Designing an antibody Fv against a RelE/ParE family toxin

A phenylalanine in a short loop between two helices marks this site on a type II toxin-antitoxin system RelE/ParE family toxin from Cyclobacterium. Every structure and binding outcome described here is computed rather than measured.

Target sequence: MNVLVTEPANESLKEICKHYRSLAFEAYALKVRKKILEKAKSLSDNPERGQKEEMLKSLNQGHRYLLVESHFKIVYLIDEKQVIVTDIFDTHQHPKNMLKGNQ

Starting design: VH: QVQLQESGPGLVKPSETLSLTCSISGVSVSKRFWSWIRQSPGKGLEWIGYITTSGVTLYNPSLKSRLTISVDTSKNQFSLKITSVTAADTAVYYCASSLGKDNHYFDYWGQGTPVTVSS VL: EIVLTQSPATLSVSPGGRASLSCRASQSIDSALSWYQQKPGQAPRLVIYGASNRATDISPRFSGSRSGTDFNLTISRMQSGDFAVYFCQQYEPPPLTFGQGTKLEIK

Folding the sequences together gives this model.
Amino acid sequence: MNVLVTEPANESLKEICKHYRSLAFEAYALKVRKKILEKAKSLSDNPERGQKEEMLKSLNQGHRYLLVESHFKIVYLIDEKQVIVTDIFDTHQHPKNMLKGNQ
Amino acid sequence: QVQLQESGPGLVKPSETLSLTCSISGVSVSKRFWSWIRQSPGKGLEWIGYITTSGVTLYNPSLKSRLTISVDTSKNQFSLKITSVTAADTAVYYCASSLGKDNHYFDYWGQGTPVTVSS
Amino acid sequence: EIVLTQSPATLSVSPGGRASLSCRASQSIDSALSWYQQKPGQAPRLVIYGASNRATDISPRFSGSRSGTDFNLTISRMQSGDFAVYFCQQYEPPPLTFGQGTKLEIK
């Protein structure tokens, strides 16, 4: 199954990495980016393994998530032919209204 | 030779603000990362936060918005403020330096200053 | 946050002996681990950084090693000045965290 990372999700990942670089955690920023992208690509083999995202239930689109490092969320949908990563969110950096980022 | 020295009141009343200063000699305060670390019998060593060479701060989320770390380049000092203190803030407080740029270990330490929060 | 678990809590060693102290990280921190020595009434002193690199002026009797998330500090030919409390500290990712310490005391 194909995995598509949306432009908003890519921009969110860039901002996560920029934040850690600004704190002088440059090696960690690179490691996190790699782990997140590898985890997202792994959905091609088992797309239903993520937990359902209850905070987005009102959108009625069946959003799921995976965790990386216990606090980075990869938020995604399963479409008939592909997995669509709609957001990547750092729960430690700033509490985010996920409805805003997934609308 | 790089030397660090903490100073400030040893006794602070509950709900007040704990305020400490670290005086630095042997290196400019603008050339390293500066941390505050505290130690208590019940909780051991706890990193409070740091300030980078560019003035960006990072705080331990366990202490959240109660913290301010700032630099005074004219005095070659940096400081810590913790608002709304409780008995849980009783500890020995250390200032420490690190190189930054992924090297967030502490090569120089002050001698430590005890702070008691008591009525 | 990363939890560092040190063992044993206390270790008794005869002068001239060999000590091995353990620190286990709750998840991968690569080699971003330092060790500190602390004597009563003193600030911690950096001994090892990057899991295995000795800090400036630290005797080669001190060595650090890593296997996955398990880290060890080894002190050979123990001298009187080596009896202290030892802490590990991780620095990838934030927040920076310390282990609870191992007290190394004379047997």

H: and L: mark the binder's heavy and light chains, each numbered sequentially; target residues have no prefix. Initially, the heavy chain covers L23 through A27, including that phenylalanine, F25, while the light chain reaches Y20, F25, Y28, K31 and E69.

Problem 1. H:H104 in CDR-H3 lies against A24 and F25 and hydrogen-bonds to A24's backbone; L:P93 in CDR-L3 rests on Y28. What does H:H104F + L:P93Q do?

Solution. Predicted binding is improved, making this the current lead. H:F104 keeps the packing without the hydrogen bond, L:Q93 adds hydrogen bonds to Y28 and E69, and L:L96 meets F25. These gains may outweigh a new closeness between the acids L:E92 and E69.

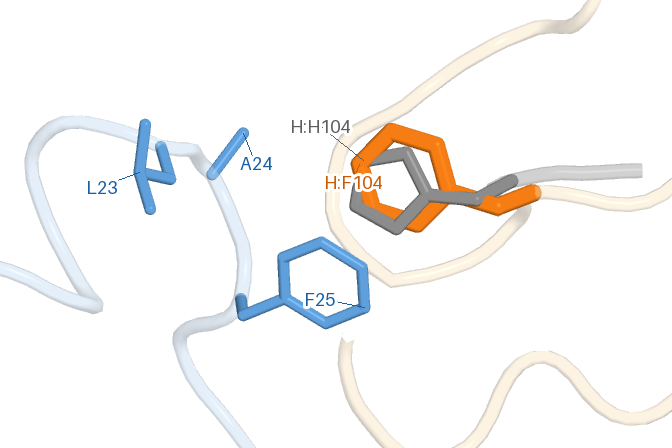
H:H104F beside A24 and F25, with the old side chain gray, the new orange and target residues blue. In every panel, a dashed line is a polar contact in that particular model; the discussion ignores those that don't recur across predictions.

Problem 2. In CDR-H2, H:V56 grazes S22 and L23, and H:L58 leans on L23. How does H:V56W + H:L58M fare?

Solution. It is predicted to bind much worse. No reliable pose emerges; tryptophan may be too bulky, or methionine may fit L23 less well.

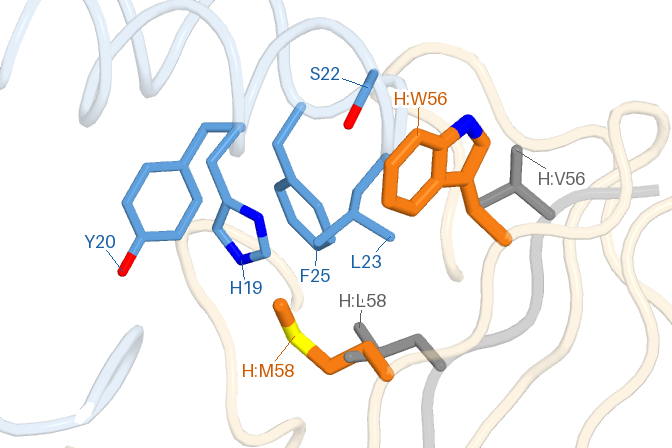
H:V56W + H:L58M near S22, L23 and F25.

Problem 3. H:D102 hydrogen-bonds to the backbone of A24, E26 and A27, while L:L96 touches F25. What follows from H:D102G + L:L96Q?

Solution. Predicted binding is greatly reduced, and the complex is uncertain. Glycine cannot supply aspartate's side-chain hydrogen bonds, and polar glutamine probably suits F25 poorly.

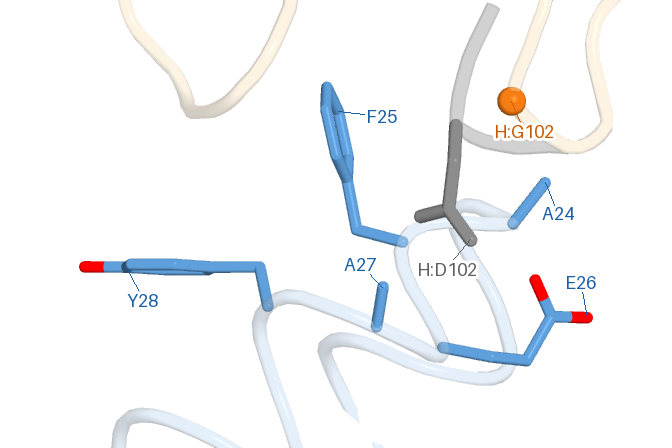
H:D102G beside A24, E26 and A27.

Problem 4. H:L58 contacts L23, and L:D30 in CDR-L1 forms a salt bridge with K31. What about H:L58K + L:D30R?

Solution. This is expected to be a far weaker binder. Its placement is unresolved, but positive charges plausibly suit neither nonpolar L23 nor positive K31.

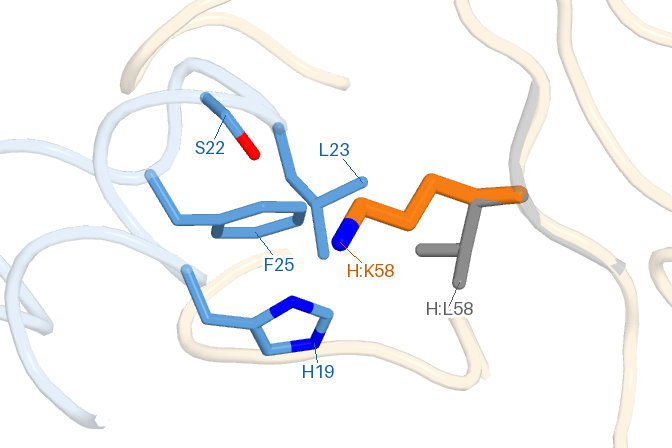
H:L58K near L23, overlaid on the earlier pose.

Problem 5. H:V56 skims S22 and L23, H:L99 and H:N103 lack steady contacts, and L:Q93 bonds to Y28 and E69. How does H:V56I + H:L99V + H:N103Q + L:Q93P compare?

Solution. The step is predicted to impair binding. Proline still touches Y28 but loses the hydrogen bonds, which may cost more than a new salt bridge between H:K101 and E26 returns.

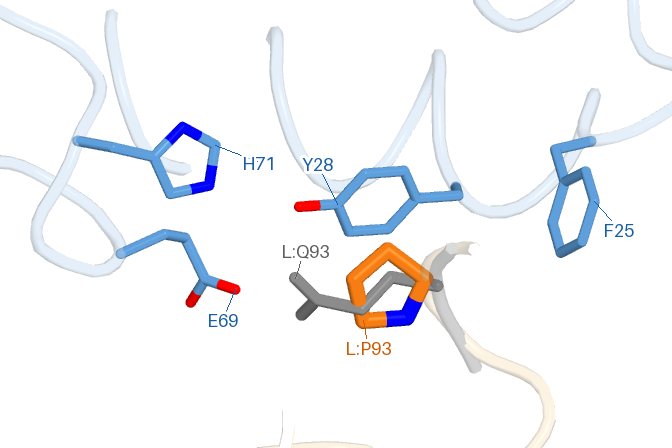
L:Q93P beside Y28 and E69.

Problem 6. H:K101 brushes A24, H:F104 covers A24 and F25, L:D30 pairs with K31, and L:P94 meets Y20 and F25. What comes of H:K101R + H:F104W + L:D30Q + L:P94T?

Solution. The combination is predicted to be strongly deleterious. Without a trustworthy pose, crowding by tryptophan and a lost salt bridge remain only possibilities.

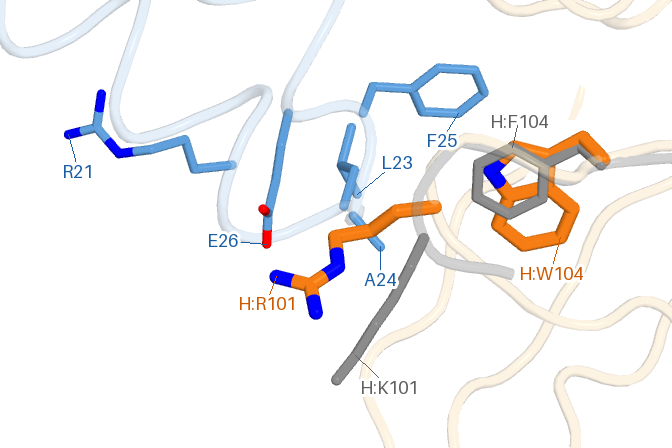
H:K101R + H:F104W near A24, F25 and E26, overlaid on the earlier pose.

Problem 7. L:E92 touches Y28, pairs with K31 and sits near E69; L:L96 contacts F25. What does L:E92G + L:L96R change?

Solution. Predicted binding is sharply reduced, with no dependable pose. Removing an acid near K31 while placing a charge beside F25 probably mismatches both.

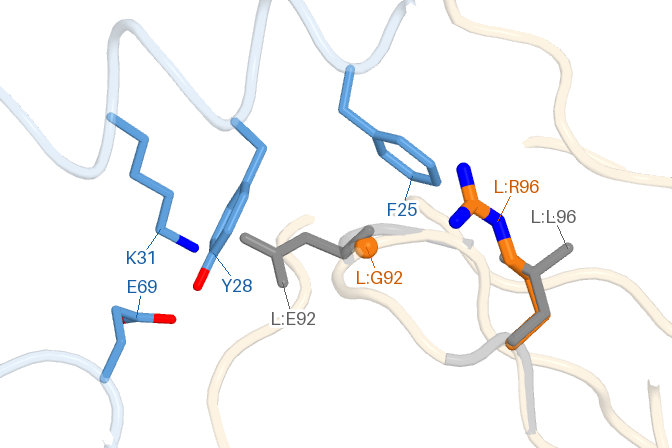
L:E92G + L:L96R near F25, Y28 and K31, overlaid on the earlier pose.

Problem 8. H:V56 grazes S22 and L23, H:G100 and H:N103 have no lasting contacts, and L:E92 engages Y28 and K31 near E69. How does H:V56K + H:G100R + H:N103Q + L:E92D fare?

Solution. It is predicted to bind better and becomes the current lead. The shorter L:D92 leaves Y28 and lies against K31, keeping the salt bridge while avoiding E69. The swapped heavy residues gain no contacts, but H:T52 now meets L23, H:K101 meets A24, and framework H:P61 reaches the target's H92. Hydrogen bonds from L:Q27 to E69 and L:Q93 to Y28 disappear, as does H:Y50's contact with F25. A better overall fit is plausible, though no single swap can be credited.

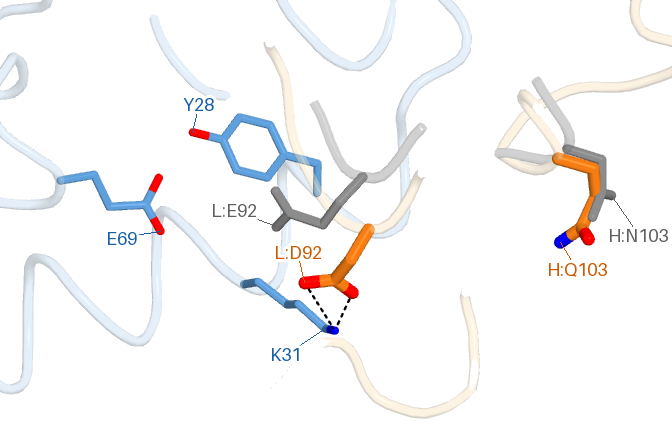
L:E92D + H:N103Q with Y28, K31 and E69.

Problem 9. H:T57 skims L23, H:L58 presses against it, L:Q93 touches Y28, and L:P94 now contacts F25 and Y28. What about H:T57I + H:L58H + L:Q93L + L:P94G?

Solution. A much weaker binder is expected, and its position is unclear. Glycine may loosen CDR-L3, while histidine offers L23 a more polar partner.

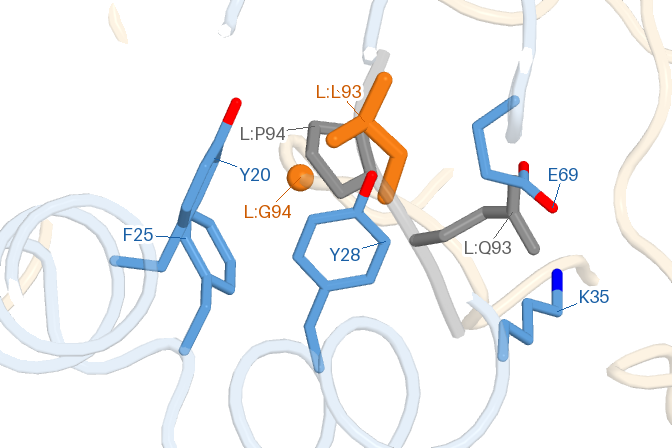
L:Q93L + L:P94G near Y20, F25 and Y28.

Problem 10. H:D102 bonds to the backbone of A24, E26 and A27, and H:F104 covers A24 and F25. What follows from H:D102I + H:F104V?

Solution. These swaps are predicted to impair binding severely. No convincing pose results, perhaps because isoleucine's side chain cannot hydrogen-bond and valine covers less surface.

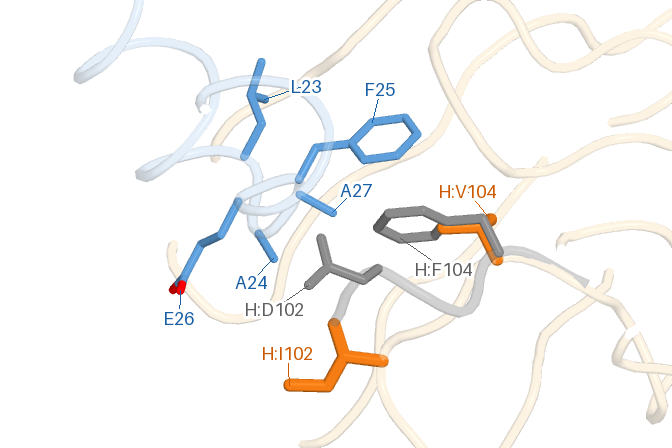
H:D102I + H:F104V near A24 through A27, overlaid on the earlier pose.

Problem 11. H:K56 brushes S22 and L23, H:T57 grazes L23, H:F104 contacts A24 and F25, and L:Q93 meets Y28. How does H:K56R + H:T57S + H:F104L + L:Q93P compare?

Solution. It is predicted to bind far worse. The geometry is unresolved, but losing the ring and glutamine introduced in step 1 may contribute.

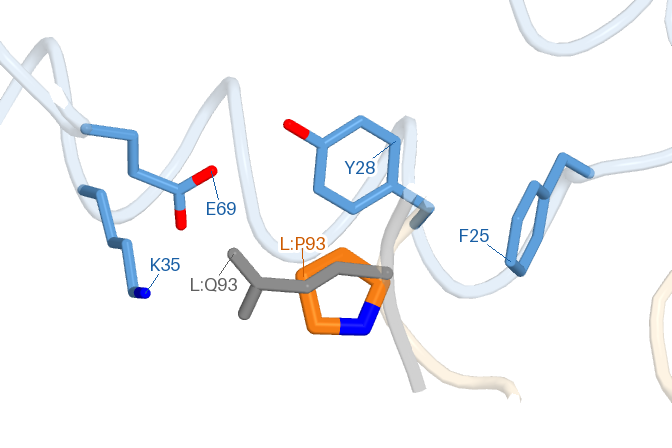
L:Q93P near Y28 and E69, overlaid on the earlier pose.

Problem 12. H:S54 skims S22, L:Y91 brushes F25, L:D92 pairs with K31, and L:P94 rests on F25 and Y28. What does H:S54T + L:Y91W + L:D92G + L:P94F do?

Solution. Predicted binding is greatly reduced, leaving no credible pose. The acid facing K31 is gone, and larger rings may crowd F25.

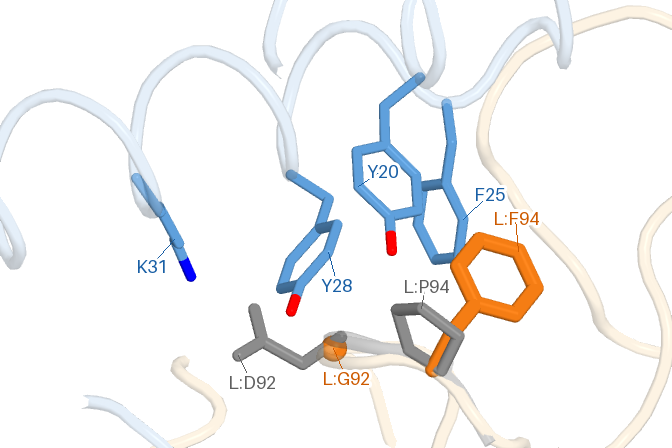
L:D92G + L:P94F near F25, Y28 and K31, overlaid on the earlier pose.

Problem 13. H:K56 grazes S22 and L23, H:D102 and H:F104 hold A24 through A27, and L:D92 pairs with K31. What comes of H:K56R + H:D102Y + H:F104M + L:D92N?

Solution. The step is predicted to be highly deleterious. Contacts cannot be assigned reliably, but replacing both aspartates probably disrupts the backbone bonding and salt bridge.

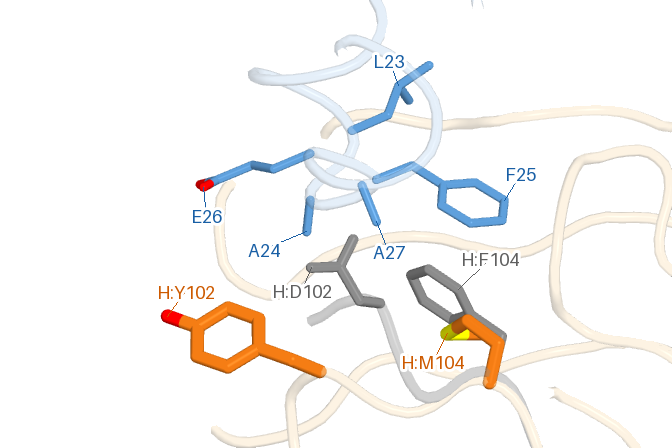
H:D102Y + H:F104M near A24 through A27, overlaid on the earlier pose.

Problem 14. H:F33 in CDR-H1 touches A24; H:Y50 lies against L23 and hydrogen-bonds to its backbone. What about H:F33L + H:Y50E?

Solution. This is expected to be a much weaker binder. Leucine still contacts A24, but glutamate only skims L23 and F25, and H:D102 ends up near like-charged E26. Losing tyrosine's packing and hydrogen bond is a likely contributor.

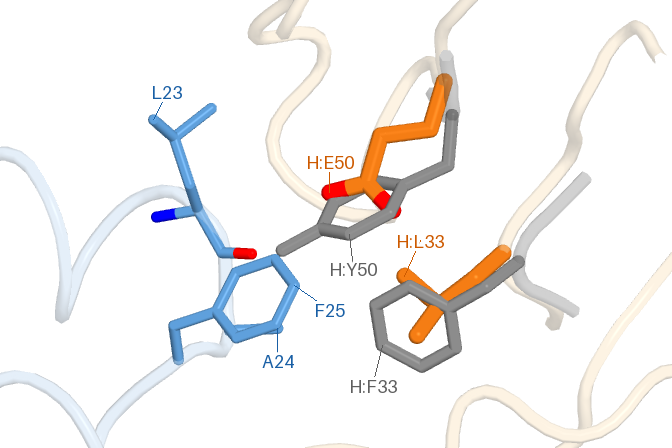
H:F33L + H:Y50E beside L23, A24 and F25.

Problem 15. H:R32 has no steady target contact, and H:F33 rests on A24. How does H:R32Y + H:F33Y fare?

Solution. Predicted binding is sharply reduced. H:Y33 keeps A24, H:K56 hydrogen-bonds to S22, and H:Y50 and H:L58 reach F25. However, H:K101 loses A24 and its salt bridge with E26. The effect may be indirect, since the swapped residues' own contacts do not explain it.

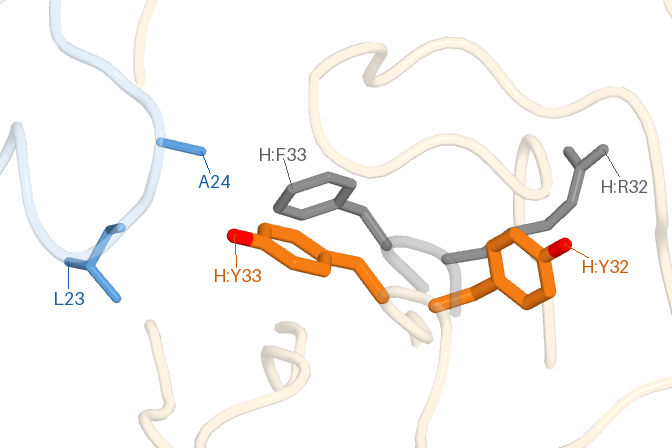
H:R32Y + H:F33Y with L23 and A24.

Problem 16. H:K56 brushes S22 and L23, H:L58 contacts L23, H:Q103 lacks a steady partner, and L:D92 pairs with K31. What does H:K56V + H:L58A + H:Q103D + L:D92E change?

Solution. The design is predicted to bind worse. Glutamate keeps the salt bridge and regains Y28, but alanine scarcely reaches L23, and H:T52 and H:P61 lose their contacts. Thinner packing around L23 may be partly responsible.

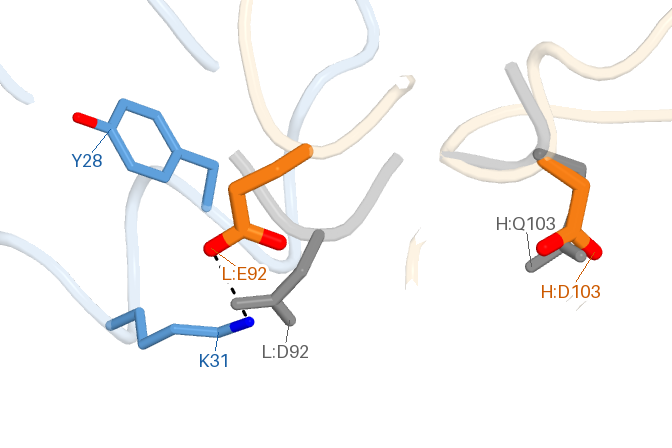
L:D92E + H:Q103D with Y28 and K31.

Problem 17. H:T52 contacts L23, H:T57 grazes it, H:K101 engages A24 and E26, and L:P94 meets F25 and Y28. What follows from H:T52W + H:T57F + H:K101I + L:P94L?

Solution. The swaps are predicted to impair binding greatly, and no reliable pose appears. Added bulk may obstruct the fit, and isoleucine cannot form the salt bridge with E26.

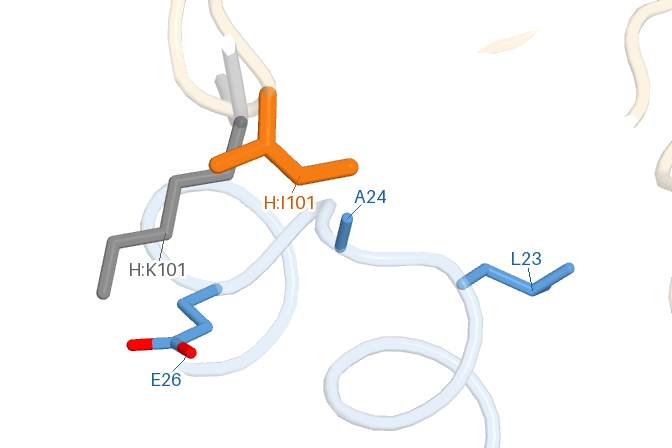
H:K101I near A24 and E26, overlaid on the earlier pose.

The best design is the lead from step 8, carrying H:V56K + H:G100R + H:N103Q + H:H104F + L:E92D + L:P93Q. It is predicted to bind far better than the start, with moderate confidence in the modelled interface.

Final design: VH: QVQLQESGPGLVKPSETLSLTCSISGVSVSKRFWSWIRQSPGKGLEWIGYITTSGKTLYNPSLKSRLTISVDTSKNQFSLKITSVTAADTAVYYCASSLRKDQFYFDYWGQGTPVTVSS VL: EIVLTQSPATLSVSPGGRASLSCRASQSIDSALSWYQQKPGQAPRLVIYGASNRATDISPRFSGSRSGTDFNLTISRMQSGDFAVYFCQQYDQPPLTFGQGTKLEIK

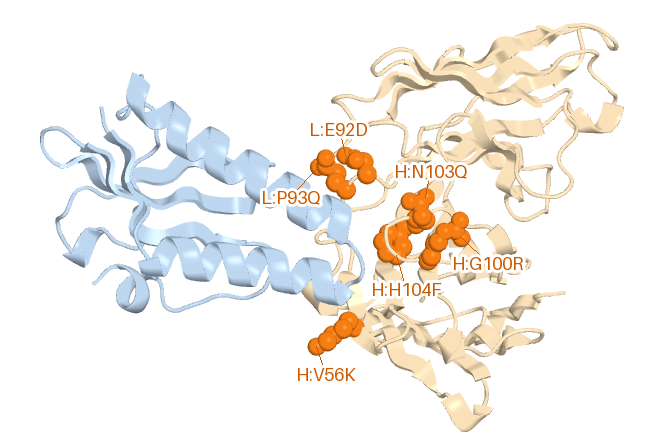
The final complex, with the target pale blue, the binder pale orange and side chains differing from the start as orange spheres.

Because swaps always came in groups, preferences at single positions are inferences. The predictions favor close packing around L23, A24 and F25, using aromatic rings at H:33, H:50 and H:104, leucines at H:58 and L:96, a small threonine at H:52 and proline at L:94. Around that patch they favor matched polar groups: aspartate at H:102 for the backbone of E26 and A27, lysine at H:101 for E26's charge, glutamine at L:93 beside Y28, and aspartates at L:30 and L:92 for K31. They disfavor putting charges in place of the residues packed against L23 and F25, removing those acids, replacing L:P94, and crowding the site with larger rings.